Side-chain substitutions in a minibinder against a Pedobacter SecDF P1 head subdomain protein

The target is a SecDF P1 head subdomain domain-containing protein from Pedobacter.

Target sequence: MACVDNKSTGRQTKPEDGLISDAEHHIKDNPEIAQQKGPTLYTGWYYVVDSGKGIKRQLDKSKEIYFIDRHPIVTPSNFINLSIEENYEGGVEYCRLFMELDGPGSKLWAAATKKAIGKQLAFILDNRLLYVAPVFAQILNGMTVINLTNYSKEEFENFKTIIKSER

Starting minibinder sequence: MTEEDKKELRELLERIKKVEIPDVYDIQLEFAAFIEPFIGLLGPEDEIALMMVLFPAPGRNEEERKRVAQLAMIKIAERLLSL

Here is the predicted structure of the unmutated complex.
């Protein structure tokens, strides 16, 4: 129930006007914030936190806004294997990026997923918020996964390349 | 699983089959908690469906993701009942 109660696209979209330059008559044709502000979030999994307690990020390809804890749970140094699978389940065709965690990462991930039951975790790729995942259970098998249908296999290969470059 | 566990699982499975789409995540939270002690009974062939129960399922929109999650829960429940 909690993740439903915390979701609202209307709460966050007024921003900014973005400190628009003085060309007042043309500035408003850009509907989104061109660049997300605040400290850089390096690639990894993070807690989603309450409004005002974290770093504001807009979900990629969406108008949804989330607040992301500053401290990563696991980072690319913890990812020992990455693989991409194309799958078909329930009538849906999708790509998955599997990321196997090392020993320390697996322990951190198990603790984080337990803490986040009924809440959300966020995956950041090079300062971009790509994925927000509701968590239903503790994950003990040392695996994390991104299941996205709005990205091509080519885009997933690029994600994998970026993650590997940051190990 | 005890016979009482299986009875409870059958009752939960019937609720999962009937759940309305807006309520899928709520019952998913309940189901994930119920099966937690039994996950060790599942094999590698169940891993894909299990991850769609414990973590988000894929889909083009929220309704589709919830429908895929519902199907995954049914598959896991039926698998556990078959053991």
């Amino acid at each position: 129930m909690a993740c439903v109660d915390n979701k609202s696209t209307g709460r966050q979209t007024k921003p900014e006007d973005g400190l628009i330059s003085d060309a007042e008559h043309h500035i408003k044709d850009n509907p989104e914030i061109a660049q997300q502000k605040g400290p850089t979030l390096y690639t990894g999994w993070y807690y989603v936190v309450d409004s005002g307690k974290g770093i504001k990020r807009q979900l990629d390809k969406s108008k949804e806004i989330y607040f992301i804890d500053r401290h990563p749970i696991v980072t690319p140094s913890n990812f020992i294997n990455l693989s991409i699978e194309e799958n078909y389940e329930g009538g849906v065709e999708y790509c998955r990026l599997f990321m196997e965690l090392d020993g320390p990462g697996s322990k951190l991930w198990a603790a984080a997923t337990k803490k986040a039951i009924g809440k959300q975790l966020a995956f950041i790729l090079d300062n971009r918020l790509l994925y927000v995942a509701p968590v239903f259970a503790q994950i003990l098998n040392g695996m994390t996964v991104i299941n996205l249908t709005n990205y091509s296999k080519e885009e997933f290969e690029n994600f994998k390349t970026i993650i590997k470059s940051e190990r | 699983m005890t016979e009482e566990d299986k009875k409870e699982l059958r009752e939960l499975l019937e609720r999962i089959k009937k759940v309305e789409i807006p309520d899928v995540y709520d019952i998913q939270l309940e189901f994930a908690a119920f099966i937690e002690p039994f996950i060790g009974l599942l094999g590698p062939e169940d891993e894909i469906a299990l991850m769609m129960v414990l973590f988000p399922a894929p889909g083009r929109n929220e309704e589709e993701r919830k429908r895929v999650a519902q199907l995954a829960m049914i598959k896991i429940a039926e698998r556990l009942l078959s053991l």

All structures and binding effects described here are computed predictions, not laboratory measurements.

The first mutant changes Tyr25 to Val in the binder's second helix. Against the target, it is predicted to perform worse than the reference, meaning the best design so far, here the starting sequence. Tyrosine lies against target Pro134 and Phe136, whereas valine only grazes Phe136, and binder Leu29 also loses touch with target Gly118. The short, branched side chain probably cannot cover this nonpolar patch.

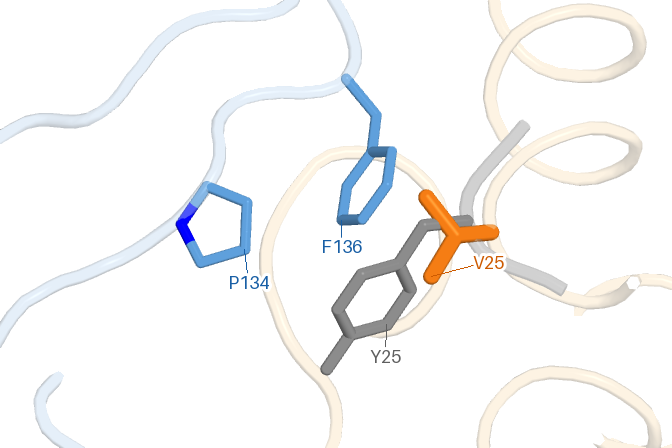
Binder Tyr25 to Val beside target Pro134 and Phe136, with the old side chain gray, the new one orange and target residues blue. Throughout, dashed lines are the polar contacts of just the one model drawn; a bond that most other predictions lack is treated as absent in the text.

At the same binder position, Tyr25 to Met weakens predicted binding. Methionine reaches both Pro134 and Phe136, and binder Pro58 gains a contact with target Asn147, so the contacts do not explain the decline. A flexible chain may hold this surface less firmly than a rigid ring.

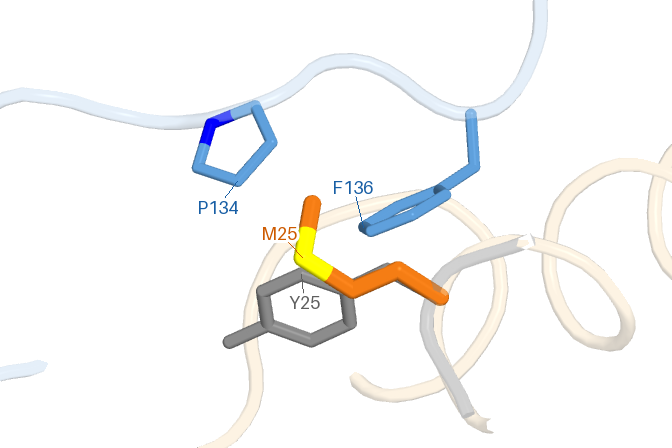
Binder Tyr25 to Met, with target Pro134 and Phe136.

Introduced into the binder loop after the third helix, Arg60 to Lys is a neutral change for predicted binding. Arginine only brushes target Thr149, while lysine forms a backbone hydrogen bond with it. Binder Leu54 adds a backbone hydrogen bond to target Ala137, and binder Pro56 meets target Tyr131. These additions bring no clear benefit, and the reference stands.

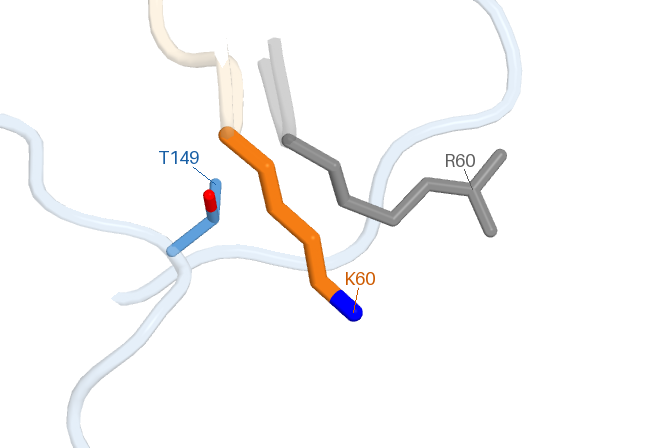
Binder Arg60 to Lys, with target Thr149.

The Ala32 to Gln mutant, altered in the second helix, is predicted to perform far worse than the reference. Alanine sets its methyl group against target Phe136. With glutamine the binder cannot be placed reliably, so no new contacts can be described. A plausible inference is that the longer, polar side chain does not fit where the helix approaches the ring.

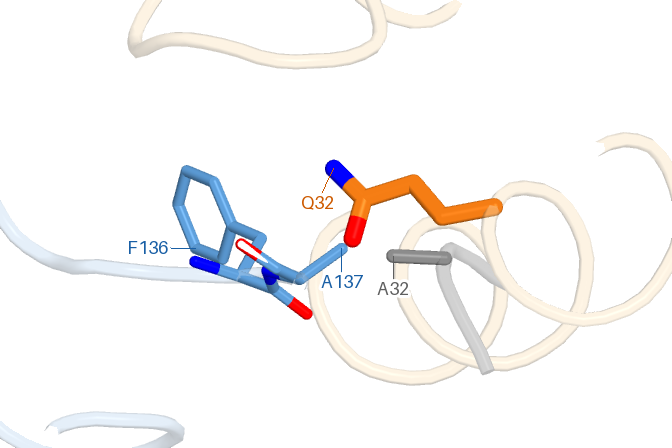
Binder Ala32 to Gln, with target Phe136 and Ala137.

In the binder's third helix, Leu54 to Met strengthens predicted binding. Leucine contacts target Ala137 and Ile139 and makes a main-chain hydrogen bond with Phe136. Methionine preserves these interactions and adds a main-chain bond to Ala137, while binder Met51 reaches target Ile139 and binder Phe55 reaches target Val135. Replacing leucine's branched end may let this segment settle more closely. The mutant becomes the reference.

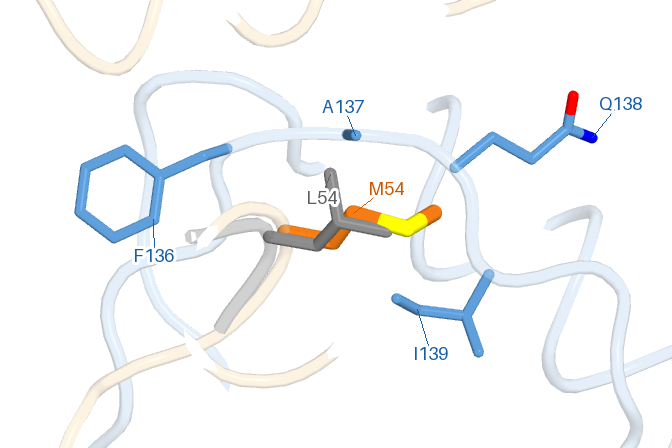
Binder Leu54 to Met, with target Phe136, Ala137, Gln138 and Ile139.

Ile39 to Val, in the binder's second helix, is a predicted improvement for binding. Neither residue touches the target consistently, yet the binder shifts its position. Its Phe55 gains target Ile139, its Pro58 gains target Arg96, and the backbone hydrogen bond to target Asn147 passes from Pro56 to Ala57. The effect is presumably indirect, perhaps through altered packing within the binder. Val39 joins Met54 in the reference.

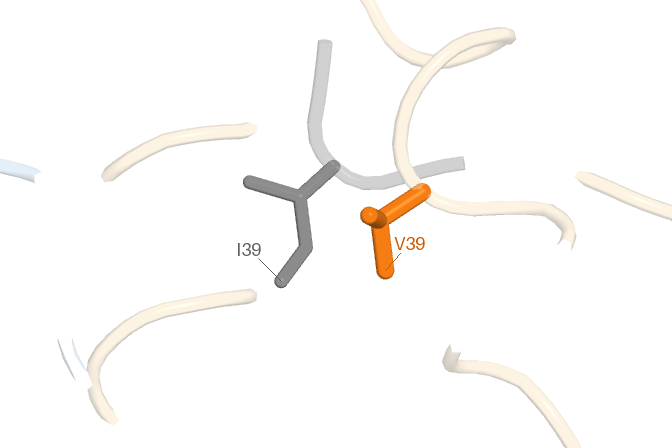
Binder Ile39 to Val, with no target residue near enough to be drawn.

Against the target, the Pro56 to Gly form is expected to perform better than the reference. Proline, in the loop after the third helix, rests on target Ala133 and Pro134; glycine only skims Tyr131, Pro134, Phe136 and Asn147. The binder shifts again, bringing Met52 against target Tyr94, Pro58 against Asn147 and Glu64 against Val92. It gives up the Pro58 contact with target Arg96 and the backbone hydrogen bonds from Ala57 to target Asn147 and from Gly59 to target Tyr94.

Proline restricts the backbone and glycine frees it, so the loop may now allow a better overall fit at the cost of local contacts. Gly56 is carried forward with Val39 and Met54.

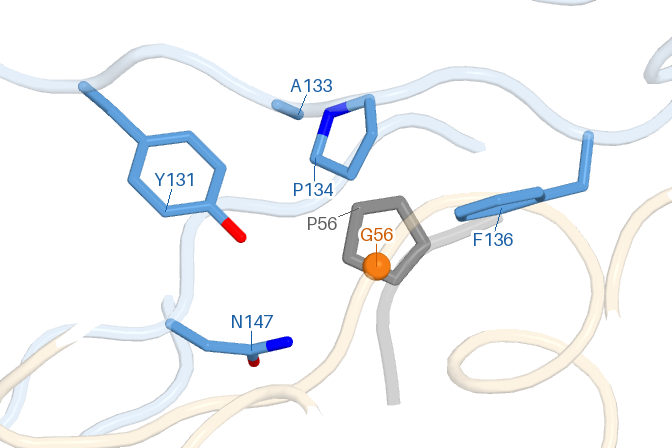
Binder Pro56 to Gly, with target Tyr131, Ala133, Pro134, Phe136 and Asn147.

At the end of the binder's third helix, Phe55 to Asn greatly weakens predicted binding. The phenyl ring sits among target Trp45, Trp109, Ala133, Val135 and Val145. Asparagine contacts only Ile139, and binder Arg60 also leaves target Thr149. A small polar amide is a poor match for aromatic and aliphatic walls, and the loss suggests that filling this hydrophobic pocket anchors the complex. Phe55 stays.

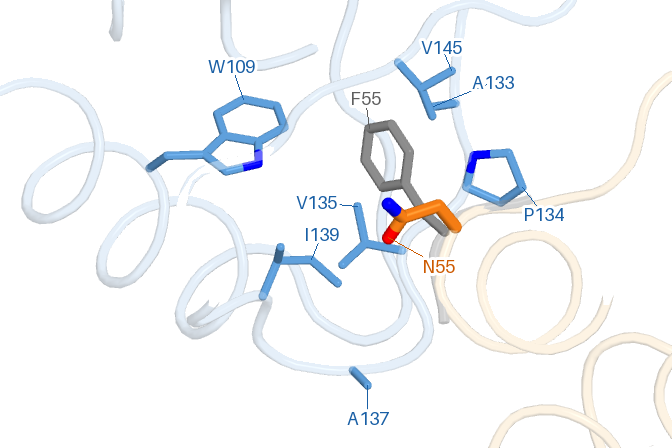
Binder Phe55 to Asn, with target Trp109, Ala133, Pro134, Val135, Ala137, Ile139 and Val145.

Introduced into the binder's fourth helix, Glu64 to Phe is a setback for predicted binding. Both side chains touch target Val92, but the mutant loses contacts between binder Met52 and target Tyr94, binder Arg60 and target Thr149, and binder Val68 and target Val92. Although a ring suits valine chemically, its bulk may push the neighboring surfaces apart.

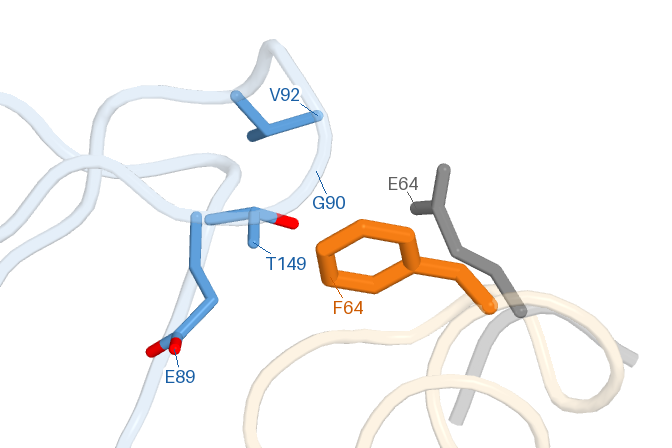
Binder Glu64 to Phe, with target Glu89, Gly90, Val92 and Thr149.

The Glu64 to Arg form is modelled as performing worse than the reference. Arginine keeps the Val92 contact and hydrogen-bonds to the backbone of target Gly90. Binder Arg60 moves to touch target Leu59 and bond with the backbone of target Asp60. However, the contacts lost with phenylalanine disappear here too. Since chemically different residues cause the same losses, size is a likely common cause. Glu64 remains.

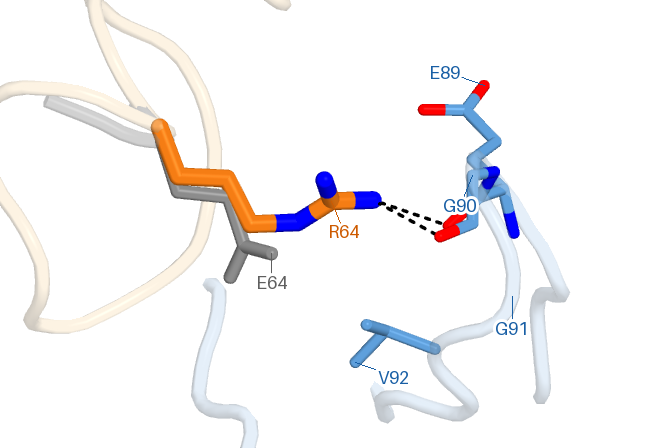
Binder Glu64 to Arg, with target Glu89, Gly90, Gly91 and Val92.

Arg60 to Lys, now made in the loop that carries Gly56, leaves predicted binding essentially as it is. Here arginine rests against target Thr149 and lysine makes only glancing contact. Either long, positive side chain serves in both backgrounds, which suggests that the exact interaction with Thr149 matters little. The reference keeps arginine.

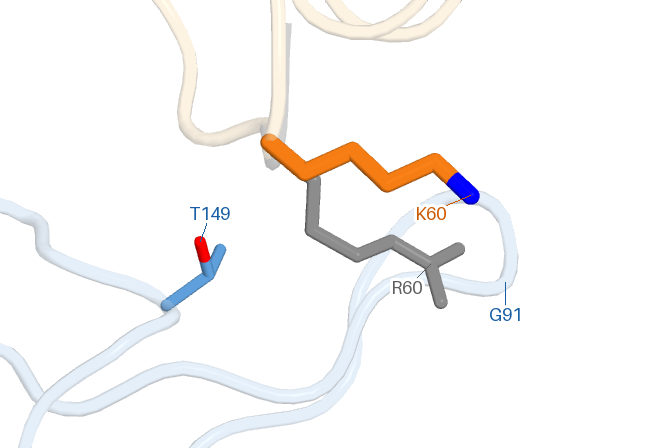
Binder Arg60 to Lys, with target Gly91 and Thr149.

In the binder's fourth helix, Lys75 to Arg is expected to be neutral for binding. Lysine lightly touches target Glu89, while arginine has no persistent partner, and binder Pro58 loses target Asn147. Opposite charges might suggest a salt bridge, but neither residue shows a stable one with Glu89. The substitution is not retained.

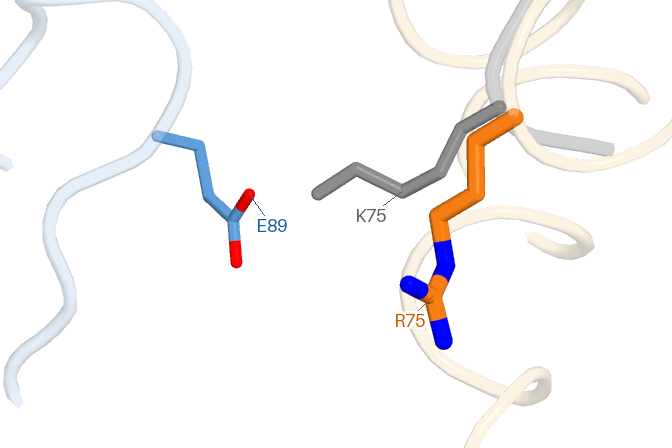
Binder Lys75 to Arg, with target Glu89.

Against the target, the Glu64 to Asp form is predicted to perform on a par with the reference. Aspartate is shorter by a methylene group but keeps both the negative charge and the contact with target Val92, without the losses seen for phenylalanine and arginine. This fits a preference for modest size, although a role for charge cannot be excluded. The reference is unchanged.

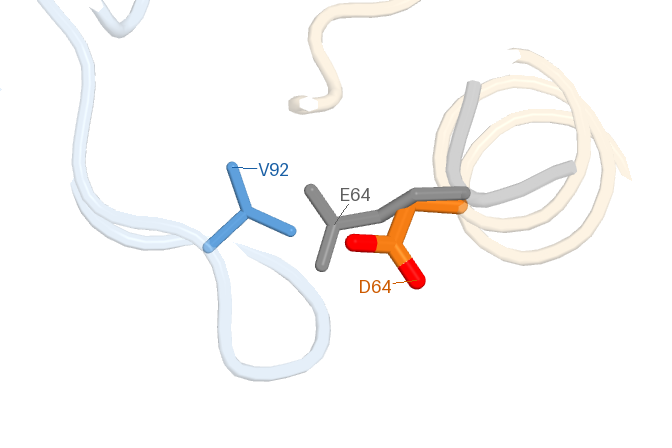
Binder Glu64 to Asp, with target Val92.

In the binder's third helix, Met54 to Tyr leaves modelled binding about the same. Like methionine, tyrosine lies against target Ala137 and Ile139 and has the main-chain hydrogen bond to Phe136, but it lacks the one to Ala137. The site evidently has room for a ring, and that bond alone is unlikely to explain methionine's advantage over leucine. Met54 is kept.

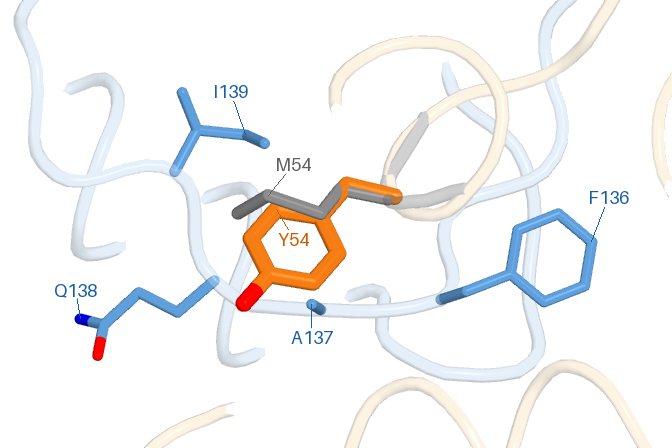
Binder Met54 to Tyr, with target Phe136, Ala137, Gln138 and Ile139.

Introduced into the same helix, Glu47 to Asp is a neutral change for predicted binding. Neither acid makes lasting contact with the target, so shortening the side chain while preserving its charge has little to disturb. Glutamate stays.

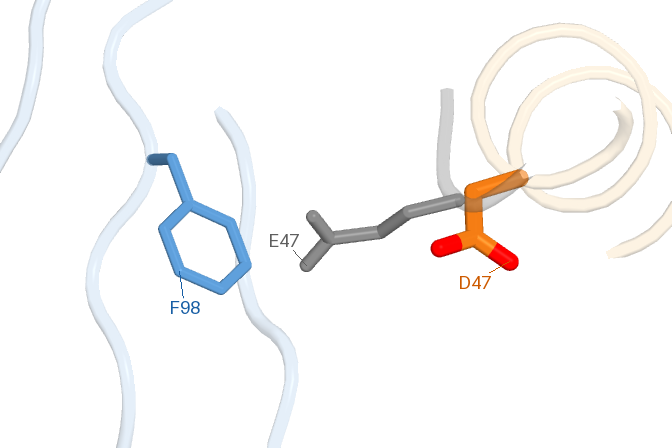
Binder Glu47 to Asp, with target Phe98.

The Tyr25 to Ile form, changed in the second helix, is computed to perform about as well as the reference. Tyrosine now contacts only target Phe136, and isoleucine does the same. Valine and methionine were tried when tyrosine also covered Pro134, so the tolerance may reflect the shifted binder as much as isoleucine itself. Tyr25 is retained.

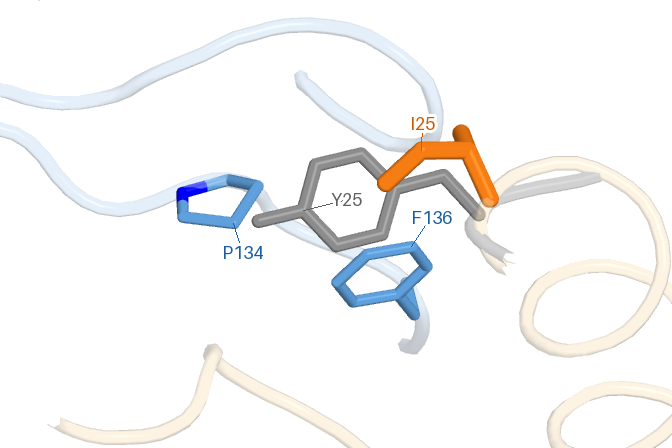
Binder Tyr25 to Ile, with target Pro134 and Phe136.

The best design overall combines Ile39 to Val, Leu54 to Met and Pro56 to Gly. It is predicted to bind far better than the starting design, and its interface is modelled with confidence.

Final minibinder sequence: MTEEDKKELRELLERIKKVEIPDVYDIQLEFAAFIEPFVGLLGPEDEIALMMVMFGAPGRNEEERKRVAQLAMIKIAERLLSL

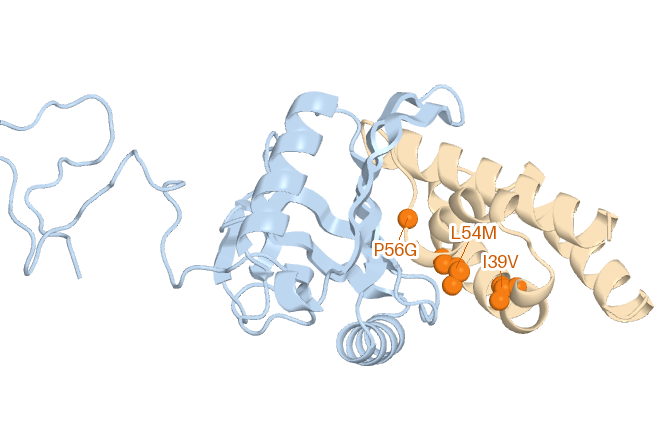
The whole final complex, with the target pale blue, the binder pale orange and the side chains that differ from the start as orange spheres.

For this target, the predictions favor a large hydrophobic anchor at binder position 55, where phenylalanine fills the pocket of target Trp45, Trp109, Ala133, Val135 and Val145 and a small polar residue is very costly. Beside it, position 54 suits methionine or tyrosine, covering target Ala137 and Ile139 while its main chain bonds to Phe136. That target ring is also met by binder Tyr25, Gln28, Leu29 and Ala32. Position 32 appears to need a small side chain, and position 25 is best served by tyrosine or, in the final arrangement, isoleucine.

Elsewhere, binder Met52 meets target Glu89 and Tyr94, binder Pro58 meets Tyr94 and Asn147, and binder Glu64 and Val68 meet Val92. The predictions favor a modest acidic residue at position 64 over a bulky aromatic or long basic one, and accept conservative exchanges at 47, 60 and 75. They also favor glycine at 56 and valine at 39, which seem to act through how the binder sits. Above all, they argue against emptying the pocket, crowding target Phe136 or gaining a hydrogen bond at the expense of the surrounding fit.